Mutating a nanobody against a Fis family regulatory protein

The surface covered by this nanobody ran from a tryptophan-bearing loop near the target's N-terminus, along a helix with exposed aromatic side chains, and onto a second helical patch of small, aliphatic and basic residues. The target was a Fis family regulatory protein from Desulfacinum hydrothermale, possibly just one domain of it.

Target sequence: MVSGALWRDKRVVEKFTVRYVRDVLERTEGNVSRAAEMSGLTRAALQKIMRRYGIRSEDYRALSSHSRA

Starting nanobody: QVQLQESGGGLVQAGGSLKLSCTASGLISSIIAMGWFRQIARKKREFVASIVNILDETNYLDSVKGRFIISRDDAKNTLYLQMNSLKPEDTAVYYCAALALGPGSPPIGGDGYWGQGTQVTVSS

The two are predicted to dock like this:
Amino acid sequence: MVSGALWRDKRVVEKFTVRYVRDVLERTEGNVSRAAEMSGLTRAALQKIMRRYGIRSEDYRALSSHSRA
Amino acid sequence: QVQLQESGGGLVQAGGSLKLSCTASGLISSIIAMGWFRQIARKKREFVASIVNILDETNYLDSVKGRFIISRDDAKNTLYLQMNSLKPEDTAVYYCAALALGPGSPPIGGDGYWGQGTQVTVSS
């Protein structure tokens, strides 16, 4: 590595970041504020990641709110 | 699978400066964000500053903006916090944190890794 690229391998960082954000949204039933708290990310940072990768909080809410059935 | 080791804490007079370091080792390719938190006695840990890798953006607690500078040296896998114009209210244990996925995904309850902390004491 010439430039310390381990933290800068964009493909690897992208893969883990998208995976993690989807996971934390699933665990918080699409509640972005709770997902930010759980992850330790600022809400603004989390929302920026979501916009960049087309991750929508609404995709994680419907079935969990219905789960009493 | 990520180990974090902080250094650079100590005793300093108000108005002084310190630079904290945090060296990451282990499965560091899975780190998606790093940051600093602090714990003032008998309070919950408080966010101080972060770098989110994919955004390449820094974020700061409002009360430290303009005084603290987070940075990293990718070749050394080291995160820094330059703390300037220190005030007695900055006295705390400072923790390095990394948000990373461990082996086996998704990790249950393991959203992040923490160092052991380094004491910063700012005297009046």
């Amino acid at each position: 590595m010439v430039s310390g690229a381990l933290w800068r391998d964009k493909r690897v960082v992208e893969k883990f970041t998208v995976r993690y954000v989807r996971d934390v949204l699933e665990r918080t039933e699409g509640n972005v504020s709770r997902a930010a708290e759980m992850s330790g990310l600022t809400r603004a940072a989390l929302q920026k990641i979501m916009r960049r990768y087309g991750i929508r909080s609404e995709d994680y809410r419907a079935l969990s709110s219905h789960s009493r059935a | 699978q990520v180990q974090l080791q902080e250094s650079g804490g100590g005793l300093v007079q108000a108005g002084g400066s310190l630079k904290l370091s945090c060296t990451a080792s282990g499965l560091i390719s899975s780190i998606i964000a790093m940051g600093w938190f602090r714990q003032i006695a008998r309070k919950k840990r408080e966010f101080v500053a972060s770098i989110v890798n994919i955004l390449d953006e820094t974020n700061y607690l409002d009360s430290v903006k303009g005084r603290f500078i987070i940075s990293r040296d990718d070749a050394k896998n080291t995160l820094y916090l330059q703390m300037n114009s220190l005030k007695p209210e900055d006295t705390a244990v400072y923790y390095c944190a990394a948000l990373a996925l461990g082996p086996g995904s998704p990790p249950i309850g393991g959203d992040g890794y923490w160092g052991q902390g380094t004491q910063v004491t700012v005297s009046s």

All the complexes here were modeled, so the structures and binding outcomes are predictions rather than measurements. Numbering is sequential along each chain, not by an antibody scheme. Each mutant was made from, and compared with, the best design so far, which I call the baseline.

The first mutant combined S29→F in CDR1 with L101→P in CDR3. S29 had only grazed target L6 and F16, while L101 lay against target F16, R19 and Y20. Predicted binding was improved, and this became the baseline. F29 rested on target F16, P101 kept only target Y20, and binder I31 and N53 gained hydrogen bonds to target W7 and K10, respectively. Better nonpolar cover or a stiffer CDR3 could have helped, but neither mutation was tested alone.

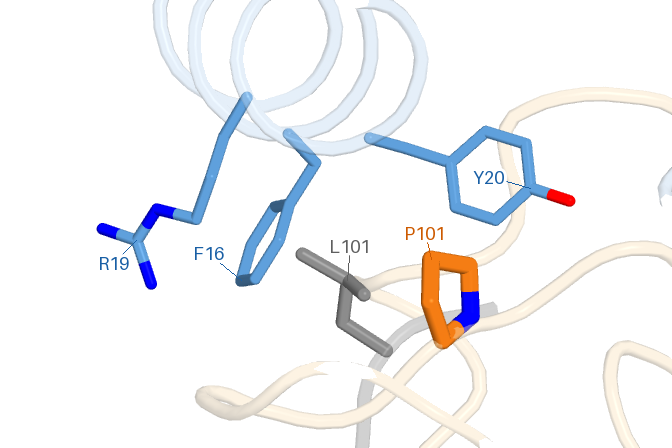
L101→P beside target F16, R19 and Y20, with the old side chain gray, the new one orange and target residues blue. Each close-up shows one of several predicted models, with close polar atoms joined by dashes; the text goes by what most predictions agree on, which may be fewer bonds.

Next came E57→D in CDR2 and S105→Y in CDR3. E57 had leaned on target K48 and formed a salt bridge with it, whereas S105 had no regular partner. The result was a large predicted loss. The model could not place the nanobody reliably, and either mutation might have been responsible.

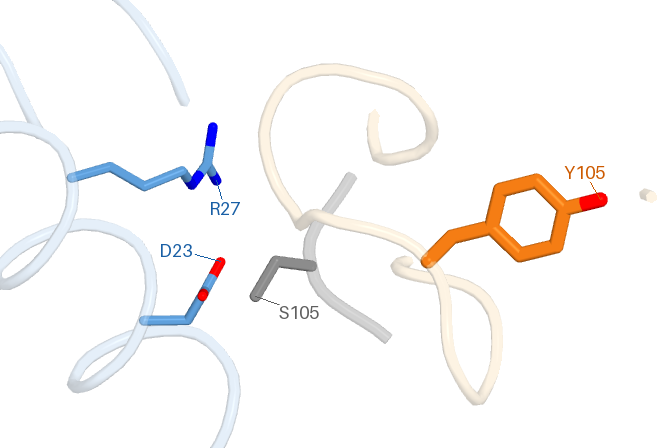
S105→Y overlaid on the earlier pose, near target D23 and R27.

E57→D was then made alone, changing only the partner of target K48. Predicted binding was sharply reduced, again without a dependable pose, so this mutation was sufficient for a large loss. Aspartate keeps the charge but is one methylene shorter, which suggests that reach to the lysine mattered.

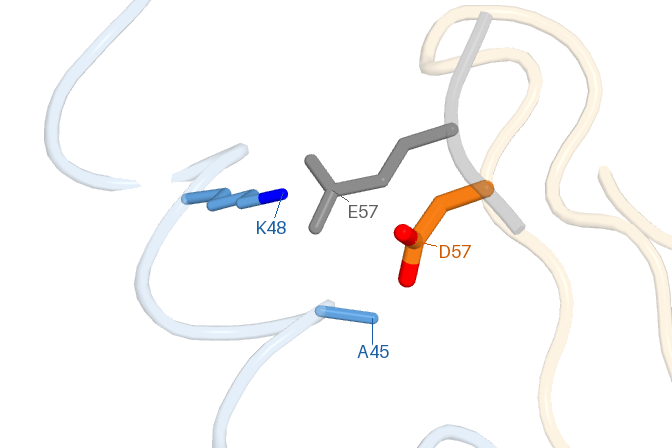
E57→D with target A45 and K48.

Three CDR1 isoleucines changed together in I28→W, I31→L and I32→H. I28 had touched target L6, I31 had contacted target L6 and W7, and I32 had sat against target F16, T17 and Y20. This mutant was far less likely to bind, by the model. No trustworthy complex emerged. Extra bulk, altered branching or a polar ring on an aromatic patch could each have disturbed the fit.

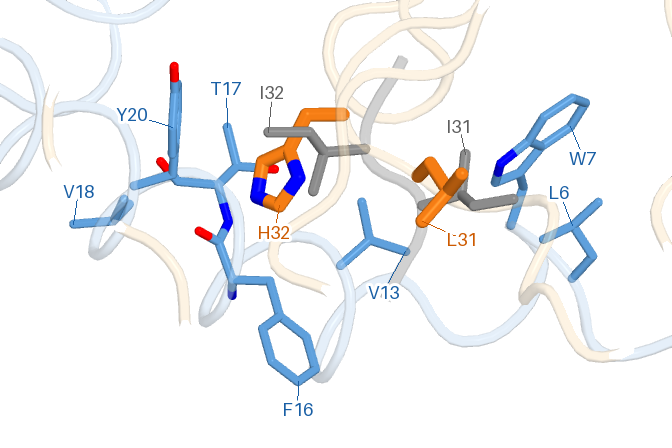
I32→H and I31→L overlaid on the earlier pose, with target residues including L6, W7, F16, T17 and Y20.

P101→F put an aromatic ring where the binder's proline had met target Y20. It was expected to reduce affinity, and the pose became uncertain. A ring near target F16 and Y20 might seem attractive, but phenylalanine may have been too large, or the loop may have missed proline's backbone restraint.

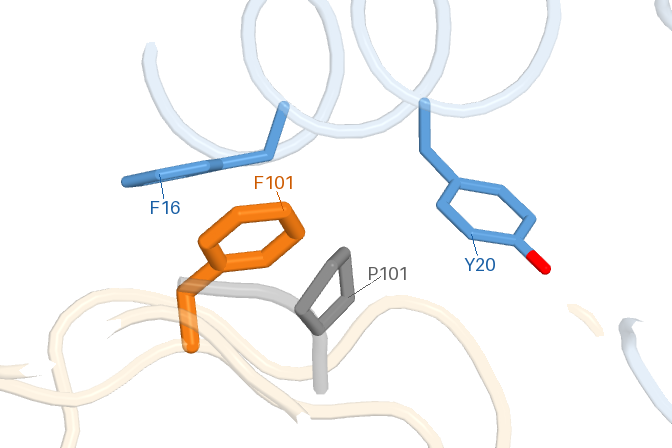
P101→F overlaid on the earlier pose, beside target F16 and Y20.

Further along CDR3, I108→P was paired with D111→K. I108 had no lasting contact, but D111 hydrogen-bonded to target Y20 and formed a salt bridge with target R27. The pair gave a predicted loss and no well-defined pose. Placing a positive charge near an arginine was the likelier cause, although the new proline could also have bent the loop.

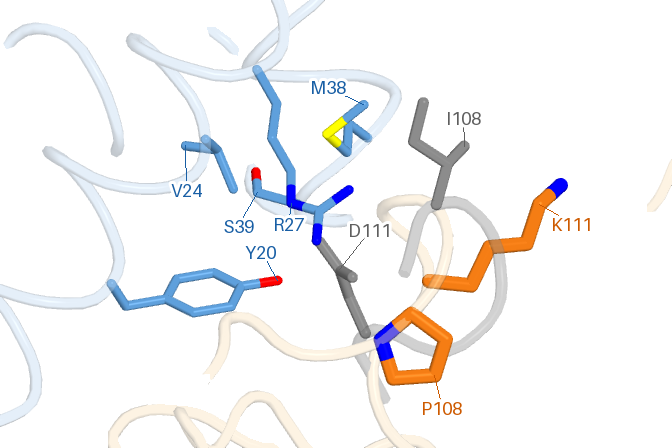
D111→K and I108→P with target Y20, V24, R27, M38 and S39.

Another mutant carried D56→W, P101→V and S105→Y. D56 had brushed target K10, P101 had rested on target Y20, and S105 had no consistent contact. Predicted binding was greatly reduced. With no reliable placement to inspect, the two bulky additions could not be separated from the removal of proline.

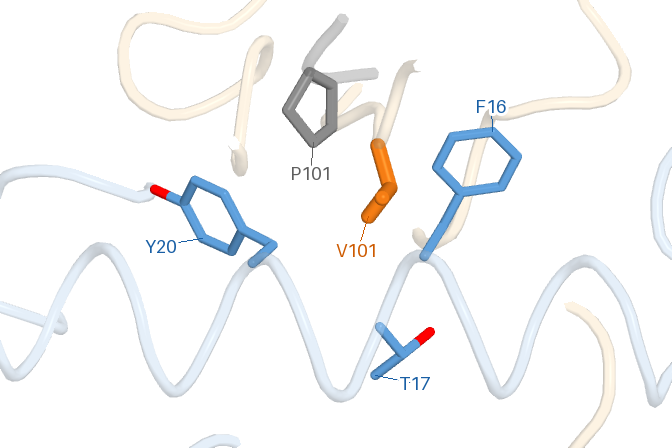
P101→V overlaid on the earlier pose, with target F16, T17 and Y20.

N53→V replaced a CDR2 asparagine that touched target W7 and V13 and hydrogen-bonded to target K10. This was a predicted gain, and V53 joined the baseline. Valine kept the contacts with target W7 and V13 despite losing the hydrogen bonds. A compact nonpolar side chain probably suited those greasy neighbors better than an amide, which is costly to pull out of water.

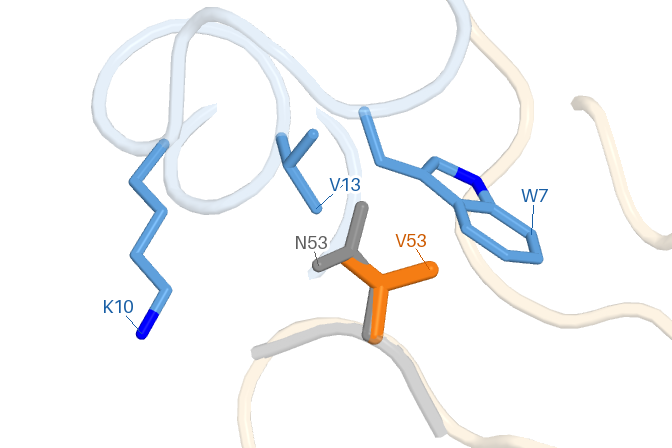
N53→V with target W7, K10 and V13.

S30→I, A33→L and I54→L followed. S30 had contacted target F16, and A33 had just reached target L41. I54 had lain against target E14, T17 and Y53, with a backbone hydrogen bond to target R52. The combination was less likely to bind, by the model. I30 stayed on target F16 and L33 met target L41, but L54 traded target T17 for V13 and lost its hydrogen bond. The salt bridge from binder D111 also disappeared. The added bulk and changed branching may have pushed polar partners apart.

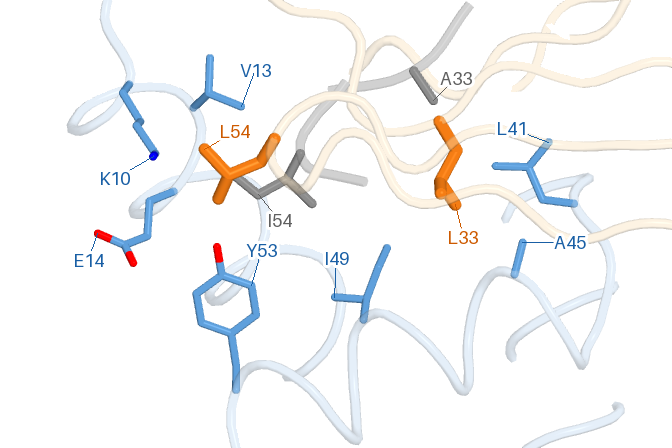
I54→L and A33→L with target residues including V13, E14, L41 and Y53.

A33→V was combined with E57→D, changing the light contact with target L41 and the salt-bridge partner of target K48. A large predicted loss resulted. In a shifted pose, V33 still hardly reached target L41, and D57 touched target K48 without forming the salt bridge. That supported the idea that aspartate was too short.

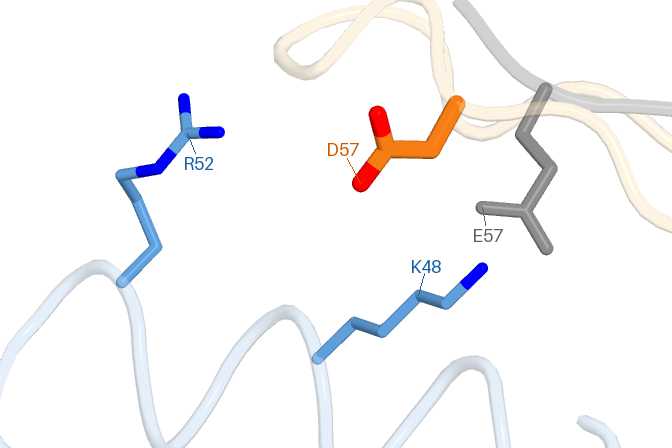
E57→D with target K48 and R52.

The next set was I32→V, A33→L and P103→V. I32 had spanned target F16, T17 and Y20, while A33 and P103 had skimmed target L41 and R19, respectively. These mutations were expected to reduce affinity. V32 lost target F16, V103 picked it up, and L33 pressed on target L41. The nanobody moved, giving up the hydrogen bond from its I31 backbone to target W7. Both mutants containing L33 fared worse, so crowding there was plausible but unproven.

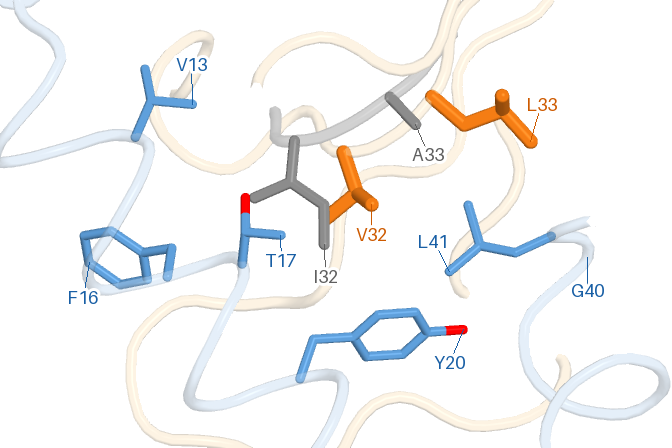
I32→V and A33→L with target residues including F16, T17, Y20 and L41.

Two tyrosines were introduced by N59→Y and G104→Y. N59 in CDR2 had touched target T42, and G104 in CDR3 had no stable partner. The mutant was more likely to bind, by the model, and both mutations were carried forward. Y59 covered target T42 and A45, whose small side chains plausibly left room for a flat ring. Y104 made no persistent contact, so any contribution from it was not explained by the interface.

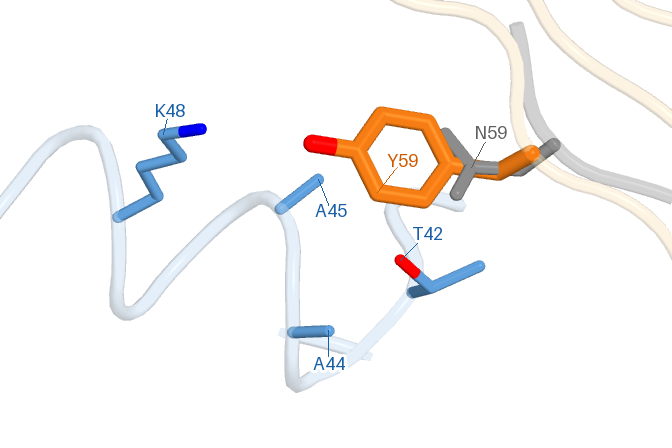
N59→Y with target T42, A44, A45 and K48.

I32→L, L55→A and P101→R came next. I32 and P101 had shared target Y20, with I32 also on target F16 and T17, and L55 had nestled against target A45, K48 and I49. Predicted binding was heavily reduced, and the model settled on no convincing pose. Alanine would have removed much of a hydrophobic contact, and arginine would have brought positive charge near target R19, though neither effect was isolated.

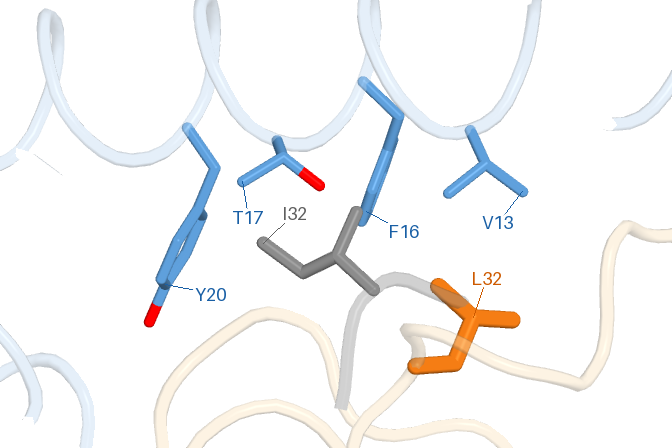
I32→L with target V13, F16, T17 and Y20.

Another mutant combined I54→N, L55→V and P106→K. In the baseline, I54 met target E14 and hydrogen-bonded through its backbone to target R52, L55 contacted target A45, K48 and I49, and P106 touched target Y20. The predicted loss was large, with no credible pose. Making one CDR2 residue polar and shortening its neighbor may have weakened their nonpolar patch, while the lysine added an uncertain effect.

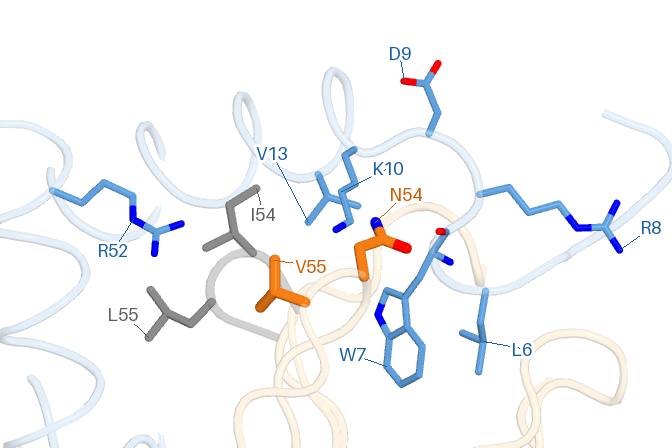
I54→N and L55→V overlaid on the earlier pose, with target residues including W7, K10, V13 and R52.

M34→Y, Y59→K and P106→Y changed one residue in each CDR. M34 had lain against target W7, Y59 against target T42 and A45, and P106 against target Y20. Together they were expected to reduce affinity substantially. The pose moved, and neither Y34 nor K59 held a contact. Y106 found target M38 and a hydrogen bond to target D23, which apparently did not compensate.

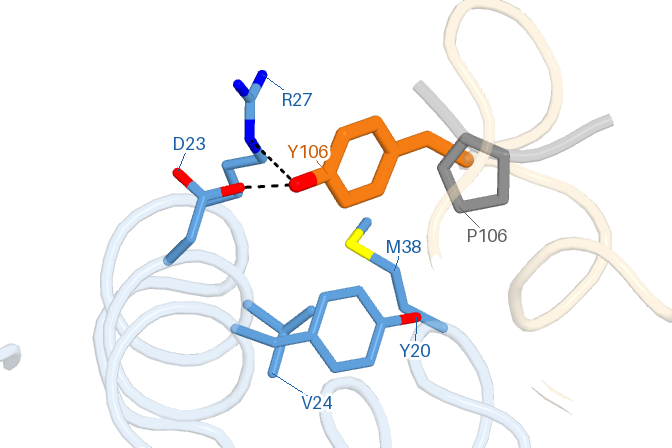
P106→Y with the old binder overlaid on the new pose, near target Y20, D23, V24, R27 and M38.

I32→L, V52→L and V53→F were all swaps between nonpolar residues. I32 had covered target F16, T17 and Y20, V52 had lightly touched target L41, A45 and I49, and V53 had contacted target W7 and V13. The mutant was much less likely to bind, by the model, which could not position it with confidence. Shape and size probably mattered here as well as hydrophobicity.

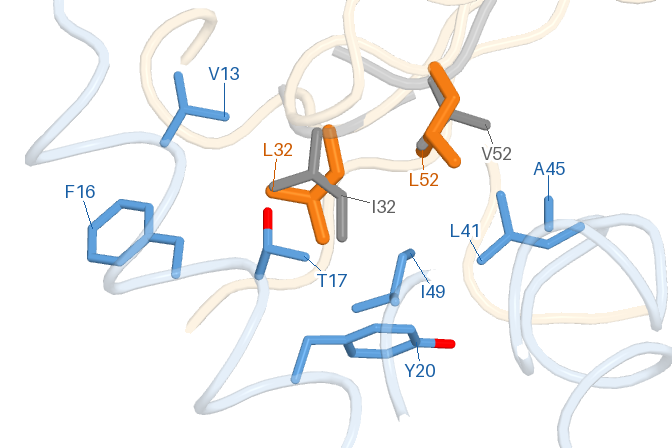
I32→L and V52→L with target residues including F16, Y20, L41, A45 and I49.

Y59→K was also tried with P103→S and P106→R. Y59 had covered target T42 and A45, P103 had grazed target R19, and P106 had rested on target Y20. Predicted binding was strongly reduced. The nanobody shifted, and all three new side chains made only glancing contacts. Losing the ring, loosening CDR3 and adding positive charge against an already basic target were all possible causes.

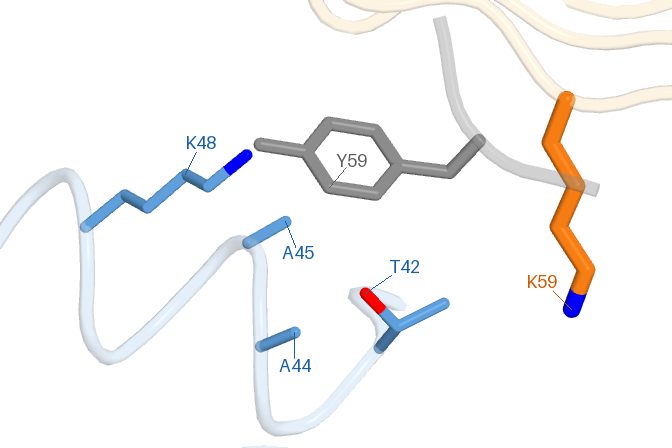
Y59→K with target T42, A44, A45 and K48.

Y59→Q and D111→N put amides in place of the ring on target T42 and A45 and the acid that engaged target Y20 and R27. This gave a large predicted loss. Q59 retained only target T42, and N111 had no steady partner. Asparagine is nearly the size of aspartate, so its detachment suggested that the charge mattered, although the missing ring may have contributed too.

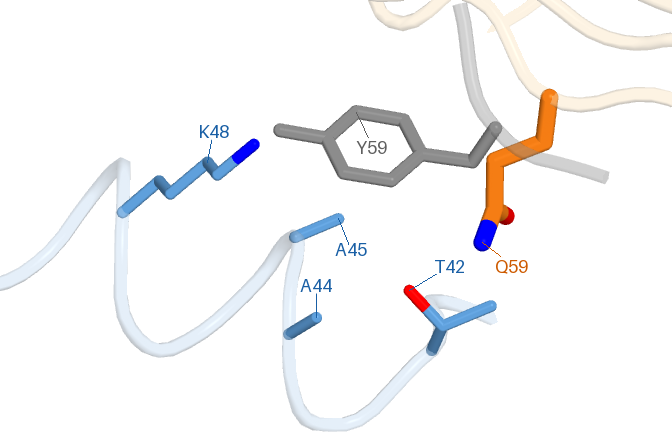
Y59→Q with target T42, A44, A45 and K48.

F29→L, S30→A and I54→V each made a side chain smaller. F29 and S30 had both touched target F16, while I54 had contacted target E14 and hydrogen-bonded to target R52. The set was expected to enhance affinity, and it became the baseline. L29 only skimmed target V12 and F16, but A30 met target V13 and F16. V54 kept the backbone hydrogen bond and touched target E14, T17, I49 and Y53, while binder L55 gained target R52. The smaller residues may have let the loops sit closer, though no single mutation could be credited. Binder I32 lost target F16, as it had in several poorer mutants, so that contact did not appear essential.

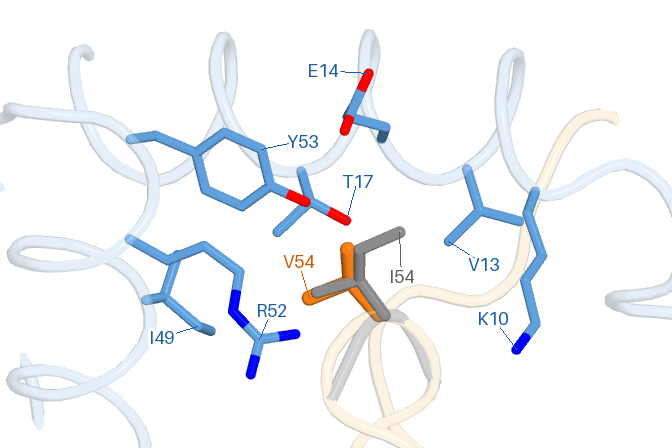
I54→V with target residues including E14, T17, I49, R52 and Y53.

That mutant was the best overall, differing from the start by S29→L, S30→A, N53→V, I54→V, N59→Y, L101→P and G104→Y. Its predicted binding was greatly improved over the starting nanobody, although the model was only moderately confident in the interface.

Final nanobody: QVQLQESGGGLVQAGGSLKLSCTASGLILAIIAMGWFRQIARKKREFVASIVVVLDETYYLDSVKGRFIISRDDAKNTLYLQMNSLKPEDTAVYYCAALAPGPYSPPIGGDGYWGQGTQVTVSS

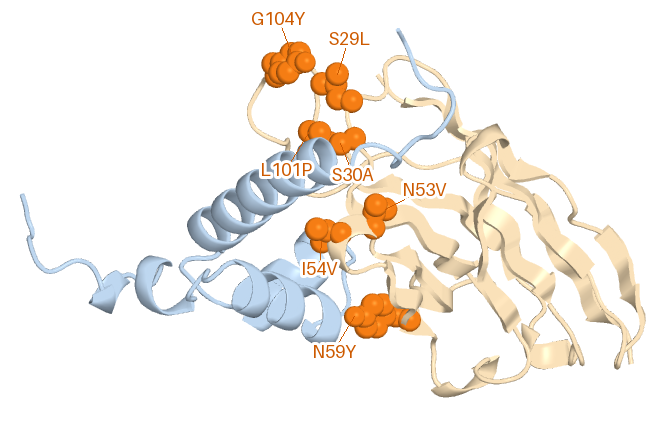
The whole final complex, with the target pale blue, the binder pale orange and side chains that differ from the start as orange spheres.

For this target, the predictions favored closely fitting nonpolar side chains with a few well-placed acids. Binder I31, M34 and framework D74 met target W7, while A30, I32, V53, L99 and P101 covered the helix face bearing target V13, F16, T17 and Y20. Binder V54 and L55 lay against target I49 and its neighbors, and the best designs had Y59 over the small residues around target A45. The clearest single-mutation evidence favored valine over asparagine at binder position 53, glutamate over aspartate at 57 to reach target K48, and proline over phenylalanine at 101. Aspartate at binder position 111 also looked worth keeping, though its contacts with target Y20 and R27 were not among the final model's main ones.

The predictions argued against shortening E57 and, less firmly because the mutations came in groups, against adding lysine or arginine, enlarging A33, shrinking L55 or replacing I32. They favored matching each side chain's length and branching to its site over simply adding hydrophobic bulk.